Q: A lone asparagine sits among the greasy and charged side chains of a helical site on a pectinesterase inhibitor domain-containing protein from Camellia sinensis. What suits this surface?

Target: MKLTKSDWRASDADIRGLTEIAIDLASSKARDILVFNSHRYGSCYKNYQDAIRDLEQTKKLFYDGDYKCIAVKVNDVKEEVRDCKNQFENSVNYSSDRRRWNKEFEILFNVIKVSSKSLYDDSYSSFTRLP

Starting minibinder: MSEEEREELLRRLREAAEEVARTGSREDLERMQAIFEEVMEAYAGSIEGLLRLAEVVLEIMDEYKDSPEVSDFLRSILRRLAALIRRLLEAARQ

Modelled complex:
Amino acid sequence: MKLTKSDWRASDADIRGLTEIAIDLASSKARDILVFNSHRYGSCYKNYQDAIRDLEQTKKLFYDGDYKCIAVKVNDVKEEVRDCKNQFENSVNYSSDRRRWNKEFEILFNVIKVSSKSLYDDSYSSFTRLP
Amino acid sequence: MSEEEREELLRRLREAAEEVARTGSREDLERMQAIFEEVMEAYAGSIEGLLRLAEVVLEIMDEYKDSPEVSDFLRSILRRLAALIRRLLEAARQ
């Protein structure tokens, strides 16, 4: 039998792994978009700089085990992405790639928010410690 | 399959989970498992689809956390989704 420890710890590790993947994917995508905007659409550069900073803070909260605050920080990222989206809706050249990026971000933000809530609820329901 | 058809499968999955949580019956669990197989085939063609499915699985697990039948099944699914997503991400880096 592979599992010799508490089953709930193993289940948290799977959720934690997915949360980490989603944060890393969002960060990678934001960095790629920042580079693109530095050459073509400088008006969004600040939005994605701020989004990257907020995602770095999200990653720190995740490693600190402060899952409760992750949803707030992800909402800050979502606002920066939305502000940039509004600026580009009047631009014709880029709309298909931007729509794909926005859809991918929405999924990633939701995964991060729901998975971190699950991690917080598990830690709250039985324990009060944060790693 | 259209986006509307895929979302209908997700609604059926959520309804099936609700029934398992209410009855705890093997028949309802087998129905949920069968619906999940349809959902997996509809969503497993891309990393985006797998992430959407992971999102829904997490939501259902949260909603029915007091049902061991729902929770145990979905925890096994989540493990498989995380492993598959990681494998596809590794392949995409090549």

A: Every structure and binding effect here is computed rather than measured. Each round is compared with the reference, the best design so far. Replacements are in the binder, and the partners they touch are the target's.

Q: Consider Arg52→Tyr/Arg86→Ser. Arg52 grazes target Ile107 and Arg86 rests on Ile21. Does this raise, lower or preserve binding?

A: It is predicted to preserve it, so the reference stays. Tyr52 settles against Ile107 while Ser86 hardly reaches Ile21, perhaps an even trade.

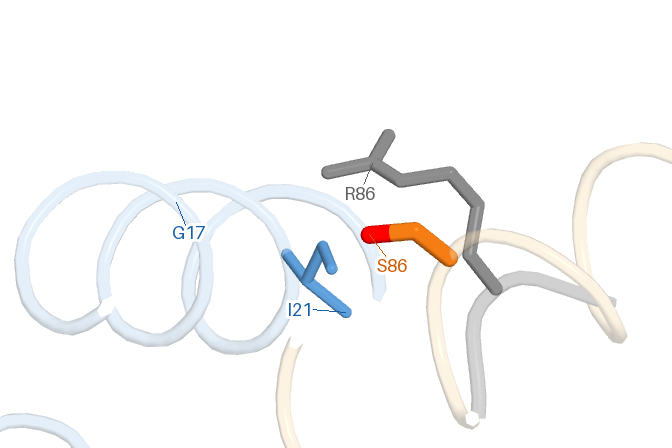
Arg86→Ser by target Gly17 and Ile21, with the old side chain gray, the new orange and the target's residues blue. Each close-up shows one of several predicted models, with close polar atoms joined by dashes; some don't hold up in repeat predictions, and the text doesn't count them.

Q: Is Arg75→Ser/Arg79→Asn/Ile85→Gln going to bind worse? Arg75 hydrogen-bonds to Ser11, Arg79 forms a salt bridge with Asp14, and Ile85 brushes Leu18 and Ile21.

A: Yes, far worse in prediction, with no reliable placement. Neutral asparagine cannot keep the salt bridge, which may contribute.

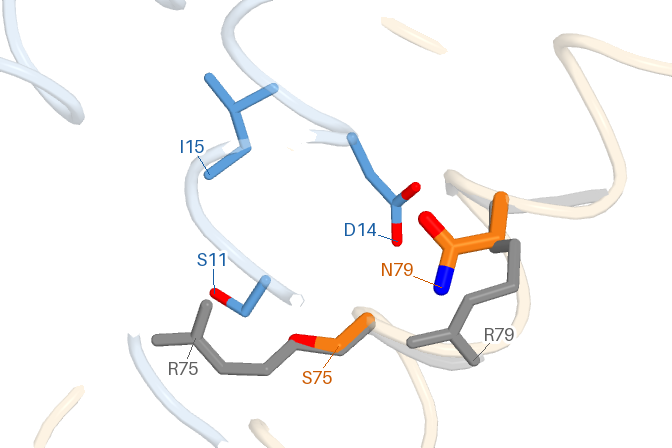
Arg79→Asn/Arg75→Ser, overlaid on the reference pose near target Ser11, Asp14 and Ile15.

Q: What would you expect from Glu59→Val/Arg75→Tyr/Arg86→Val? The old residues touch Val114, Ser11 and Ile21, respectively.

A: Probably much weaker binding. The new contacts are uncertain, though losing Arg75 again makes its hydrogen bond a suspect.

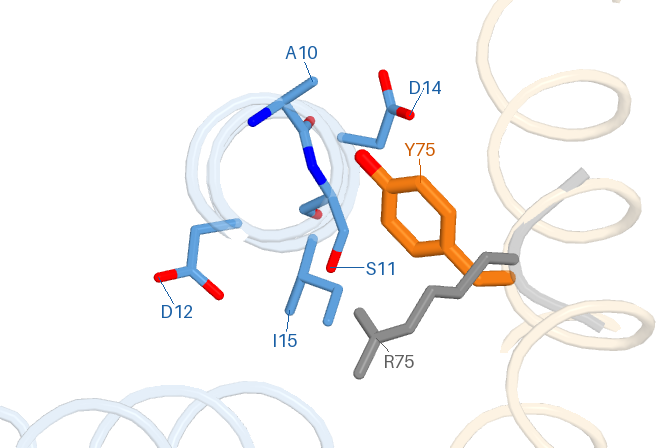
Arg75→Tyr, overlaid on the reference pose near target Ser11, Asp14 and Ile15.

Q: Does Glu3→Arg/Leu58→Phe bring stronger binding? Glu3 pairs with Lys103, and Leu58 nestles against Ile15, Val114 and Ser115.

A: No; predicted binding matches the reference, which stays. Phe58 keeps those partners and adds Leu18, which binder Ala54 loses. Arg3 faces the like charge of Lys103. A greasy ring apparently fits, and that salt bridge seems dispensable.

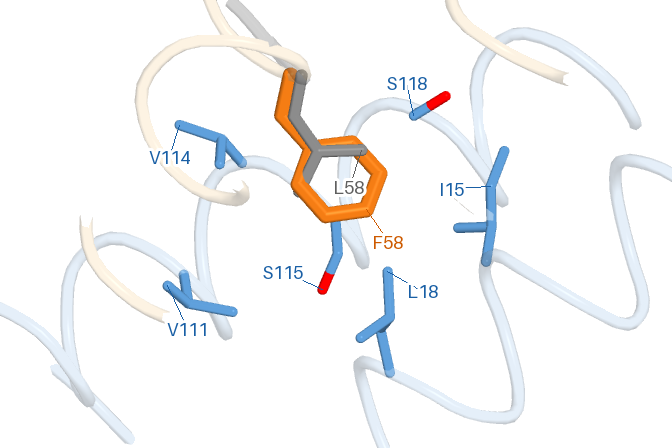
Leu58→Phe among target Ile15, Leu18, Val114 and Ser115.

Q: Consider Glu48→Asp/Leu58→Ile/Arg79→Tyr. Glu48 lies against Glu104 and Ile107, Leu58 against Ile15 and Val114, and Arg79 against Asp14. Does binding rise, fall or hold?

A: It is predicted to fall, with no dependable pose. Tyrosine gives up the charge pair, and isoleucine, branching nearer the backbone, may fit less well than leucine.

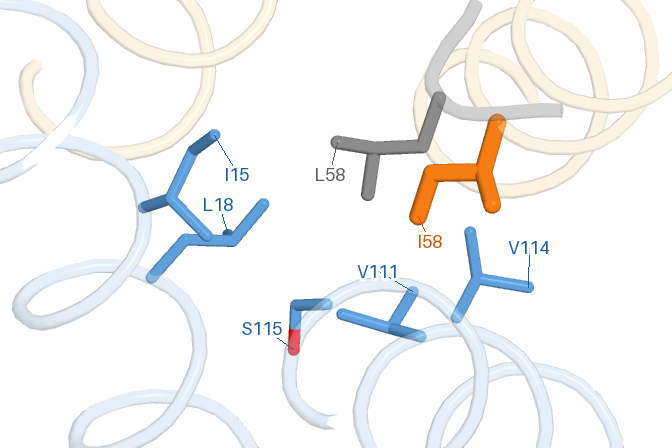
Leu58→Ile among target Ile15, Leu18, Val114 and Ser115.

Q: Will Glu55→Tyr/Met61→Trp/Arg86→Ile bind worse? Glu55 hydrogen-bonds to Asn110, Met61 skims Ile15, and Arg86 leans on Ile21.

A: Yes, worse as modelled. The placement is unresolved, but two bulky rings could crowd the binder's third helix against the target.

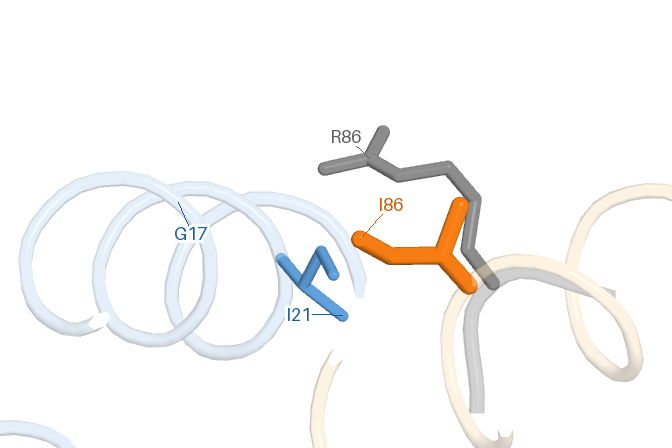
Arg86→Ile, overlaid on the reference pose by target Gly17 and Ile21.

Q: What should Glu48→Gln/Arg52→Tyr/Glu55→Lys do, if anything? Glu48 sits by the like-charged Glu104, Arg52 grazes Ile107, and Glu55 bonds to Asn110.

A: Probably nothing, leaving the reference unchanged. Gln48 and Tyr52 make only glancing contact, and Lys55 meets Asn110 without the hydrogen bond. Relief from repulsion may offset the lost contacts.

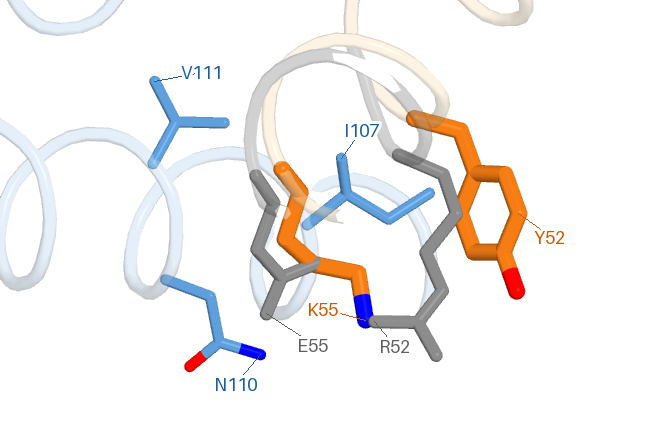
Glu55→Lys/Arg52→Tyr beside target Ile107, Asn110 and Val111.

Q: Does Leu58→Ile/Arg86→Tyr strengthen binding? Leu58 spans Ile15, Val114 and Ser115, while Arg86 covers Ile21.

A: No, computed binding weakens, and no clear pose emerges. Ile58 now appears in two losses, which hints at a shape mismatch without isolating it.

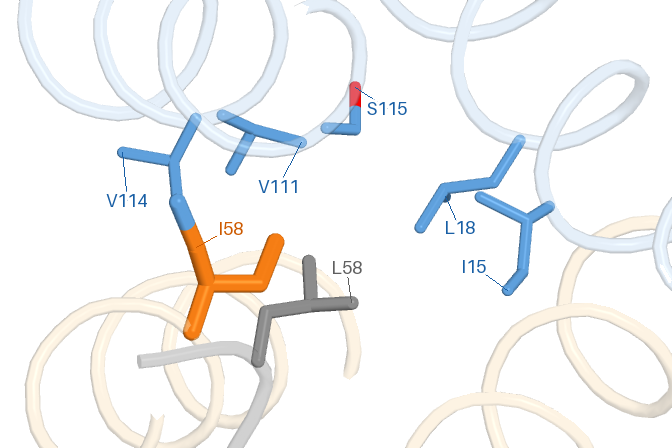
Leu58→Ile facing target Ile15, Val111 and Val114.

Q: Consider Arg75→Leu/Arg79→Met, replacing the partners of Ser11 and Asp14. Does it raise, lower or preserve binding?

A: It lowers predicted binding and leaves the pose uncertain. Greasy side chains cannot supply the hydrogen bond and charge that this polar patch seems to want.

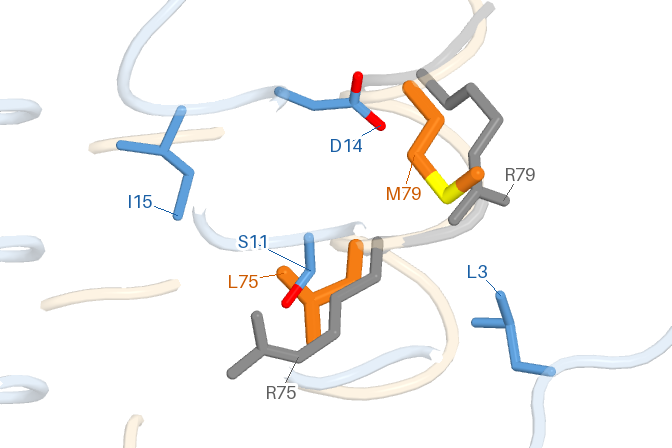
Arg79→Met/Arg75→Leu near target Ser11, Asp14 and Ile15.

Q: Is Glu3→Ala/Leu58→Asp going to bind worse? Glu3 bridges to Lys103, and Leu58 lies against Ile15 and Val114.

A: Yes, far worse by prediction, without a trustworthy pose. Since Glu3 was replaceable earlier, the likelier cause is burying a charge among hydrophobic residues.

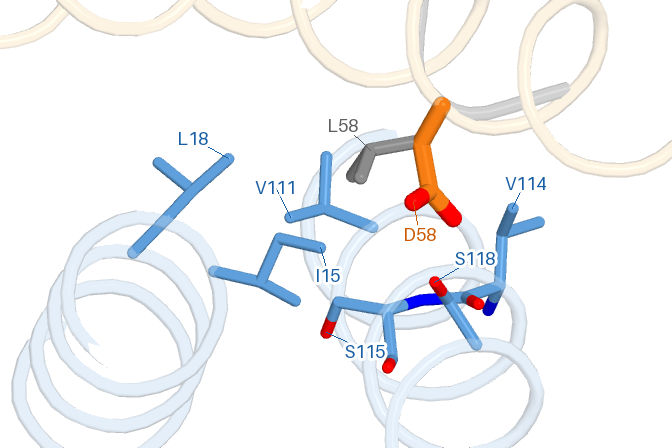
Leu58→Asp, overlaid on the reference pose among target Ile15, Leu18 and Val114.

Q: What do you expect of Leu58→Thr/Glu59→Trp/Arg75→His? Leu58 and Glu59 share Val114, and Arg75 bonds to Ser11.

A: Probably weaker binding. The contacts are unresolved, but threonine offers less greasy surface and histidine less reach, and either could matter.

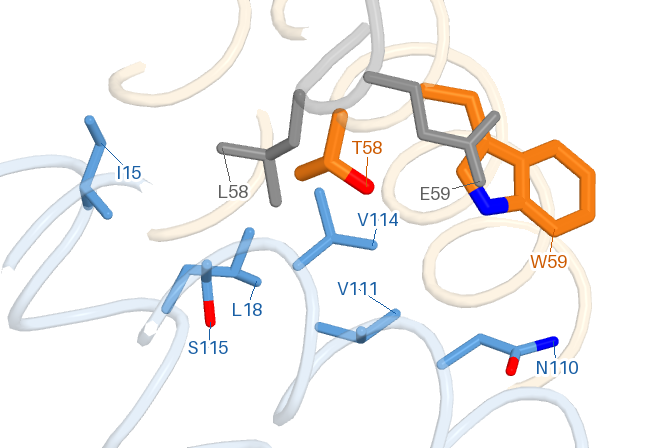
Leu58→Thr/Glu59→Trp near target Ile15, Asn110 and Val114.

Q: Does Leu58→Tyr/Arg79→Lys/Leu89→Met beat the reference? The old partners include Ile15, Asp14 and Leu25, respectively.

A: No, modelled binding weakens, with no settled placement. Phenylalanine was tolerated at 58, so tyrosine's hydroxyl may be unwelcome, or lysine may substitute poorly for arginine.

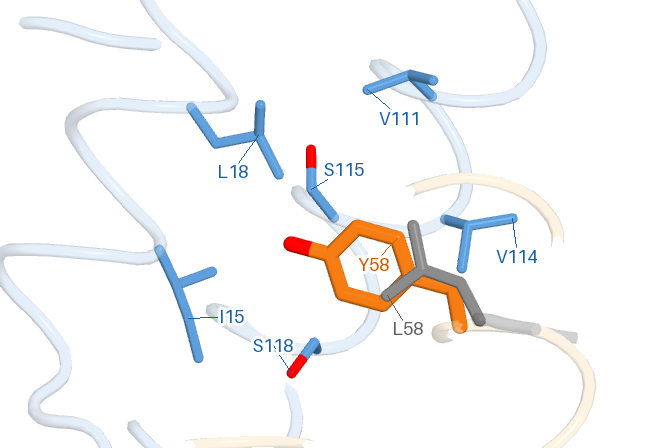
Leu58→Tyr among target Ile15, Leu18, Val114 and Ser115.

Q: Consider Glu55→Asn/Leu89→Met. Glu55 bonds to Asn110 and Leu89 rests on Leu25. Does binding rise, fall or hold?

A: It is predicted to rise, and this becomes the reference. Asn55 keeps the Asn110 bond, touches Val111 and hydrogen-bonds to its backbone. Met89 stays on Leu25, binder Ile85 closes on Ile21, and Arg86 pairs with target Glu20. Either replacement could be responsible.

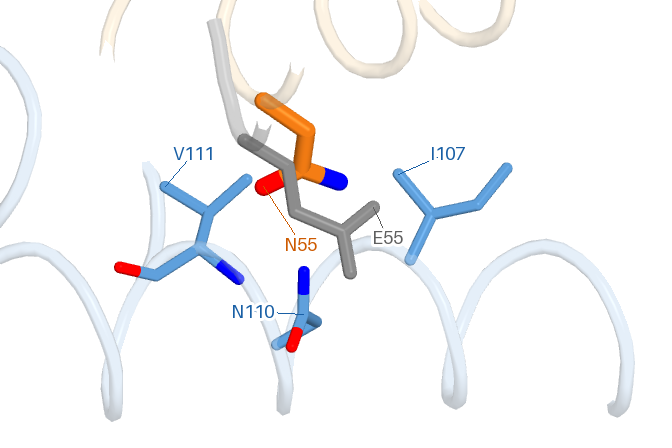
Glu55→Asn beside target Ile107, Asn110 and Val111.

Q: Will Ile47→Leu/Ile85→Val bind worse? Ile47 just reaches Leu25, and Ile85 sits on Ile21.

A: Yes, worse in prediction, although Leu47 meets Leu25 more fully and Val85 retains Ile21. Binder Arg86 loses its bridge to Glu20, but the contacts offer no firm explanation.

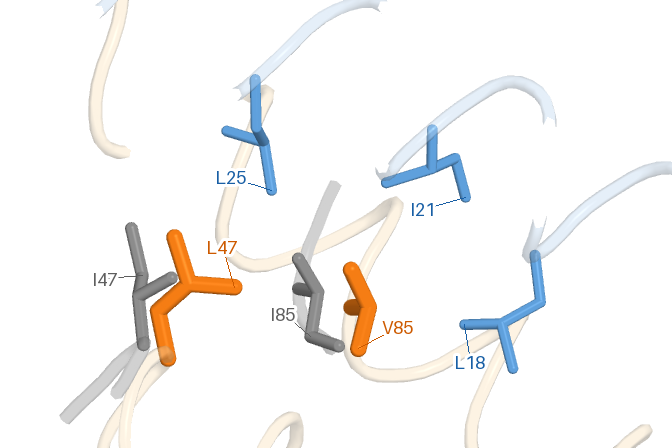
Ile85→Val/Ile47→Leu along target Leu18, Ile21 and Leu25.

Q: What would Asp62→Glu/Ser71→Met do? Neither old residue touches the target consistently in this reference.

A: Probably nothing, and neither is kept. The new side chains find no lasting partner either, which may be why.

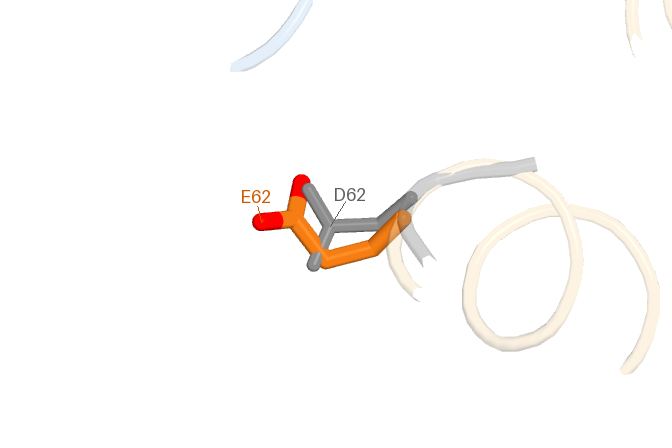
Asp62→Glu, with the old binder overlaid on the new pose and no target residue close enough to draw.

Q: Does Glu48→Ile/Asn55→Glu/Ser71→Met bring stronger binding? Glu48 touches Ile107 near the like-charged Glu104, Asn55 bonds to Asn110 and Val111, and Ser71 has no steady partner.

A: Yes, far stronger predicted binding results, and all three carry forward. Ile48 lies against Glu104, Ile107 and Leu108. Glu55 bonds to Asn110 but loses Val111, Met71 stays free, and binder Arg86 leaves Glu20 and Ile21. Trading repulsion for hydrophobic contact at 48 plausibly helps, though no variant isolates it.

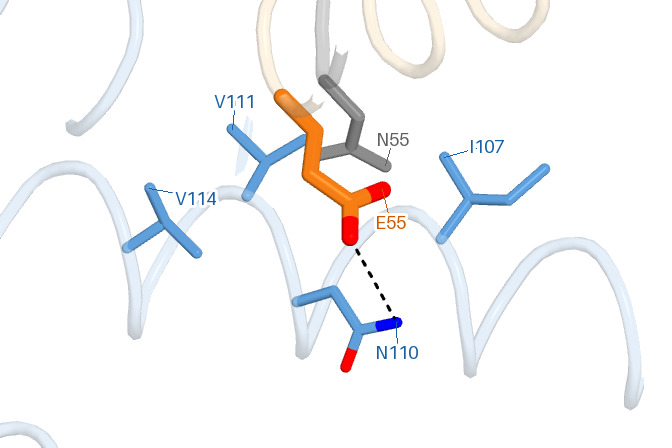
Asn55→Glu beside target Ile107, Asn110, Val111 and Val114.

Q: Consider Glu55→Gly/Leu78→Lys. Glu55 holds Asn110, and Leu78 covers Ile15 and Leu18. Does it raise, lower or preserve binding?

A: It lowers computed binding. The pose shifts, Gly55 only skims Asn110, Lys78 grazes Leu130 and Pro131, and binder Arg79 loses Asp14. Lysine probably suits the greasy patch poorly, and glycine may loosen the helix.

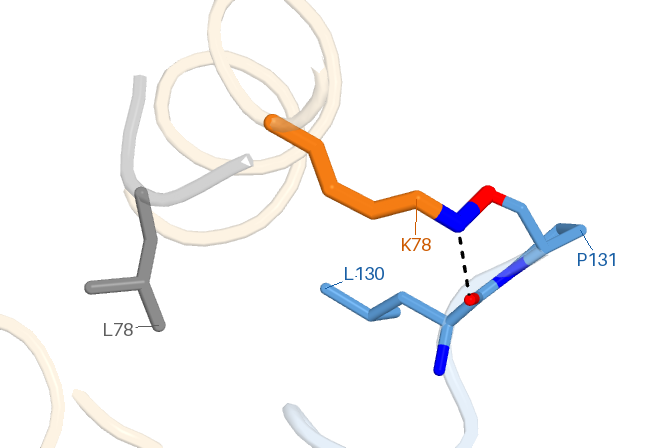
Leu78→Lys near target Leu130 and Pro131, with the old binder overlaid on the new pose.

Q: Is Glu3→Lys/Glu59→Leu/Ile85→Val going to bind worse? The old residues meet Lys103, Val114 and Ile21, respectively.

A: No, about equally as modelled, so the reference stands. Lys3 loses contact, Leu59 keeps Val114, and Val85 touches Leu18 and Ile21. Added packing may offset lost polar links, including binder Glu55 to Asn110 and binder Asp62 to Lys117.

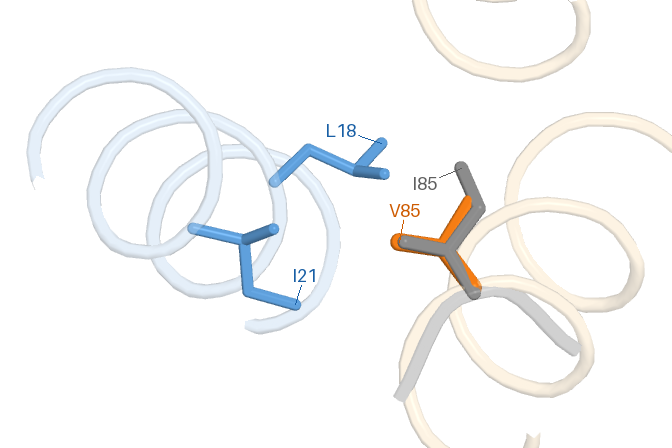
Ile85→Val by target Leu18 and Ile21.

Q: What do you expect from Arg52→Gly/Leu58→Arg/Ala82→Tyr? Arg52 rests on Ile107, Leu58 on Ile15, Val114 and Ser115, and Ala82 on Asp14 and Leu18.

A: Probably far weaker binding, with no credible pose. A buried charge, a ring in alanine's small space and a flexible glycine could each hurt.

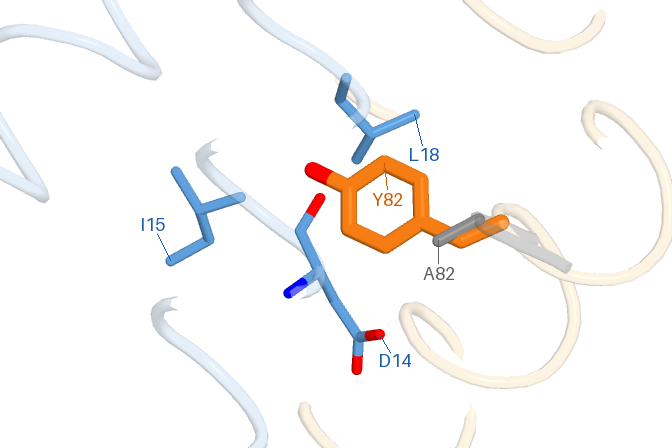
Ala82→Tyr, overlaid on the reference pose near target Asp14, Ile15 and Leu18.

Q: Which design comes out best?

A: The one carrying Glu48→Ile/Ser71→Met/Leu89→Met, predicted to bind far better than the start, with a confidently modelled interface.

Final sequence: MSEEEREELLRRLREAAEEVARTGSREDLERMQAIFEEVMEAYAGSIIGLLRLAEVVLEIMDEYKDSPEVMDFLRSILRRLAALIRRLMEAARQ

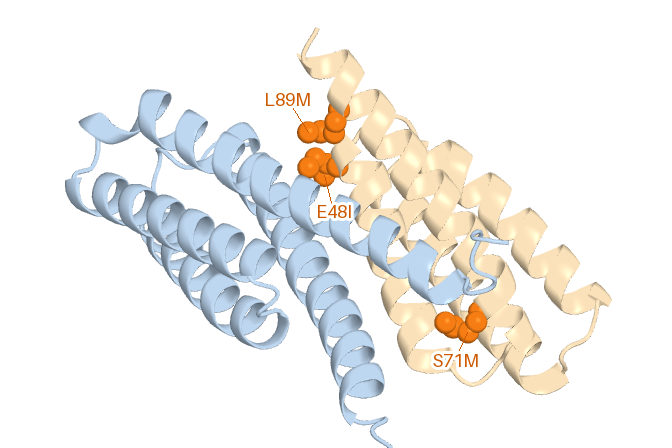
The final complex, with the target pale blue, the binder pale orange and side chains that differ from the start as orange spheres.

Q: So what does this target want from a binder?

A: The predictions favor a hydrophobic core with polar edges, presented by the binder's third and fourth helices, though replacements always come in groups and single roles are inferred. In the core, they favor leucine or phenylalanine at 58 against target Ile15 and Val114, Leu78 and a small Ala82 over target Leu18, and Ile85 and Met89 along target Ile21 and Leu25. Beside target Glu104 and Ile107, they favor isoleucine over an acid at 48.

At the edges, they favor Arg79 for target Asp14, Arg75 near target Ser11, and glutamate or asparagine at 55 for target Asn110. Binder positions 3, 52 and 59 look more forgiving. They disfavor charged, polar or beta-branched residues at 58, lysine at 78, bulk at 82, and giving up either Arg75 or Arg79.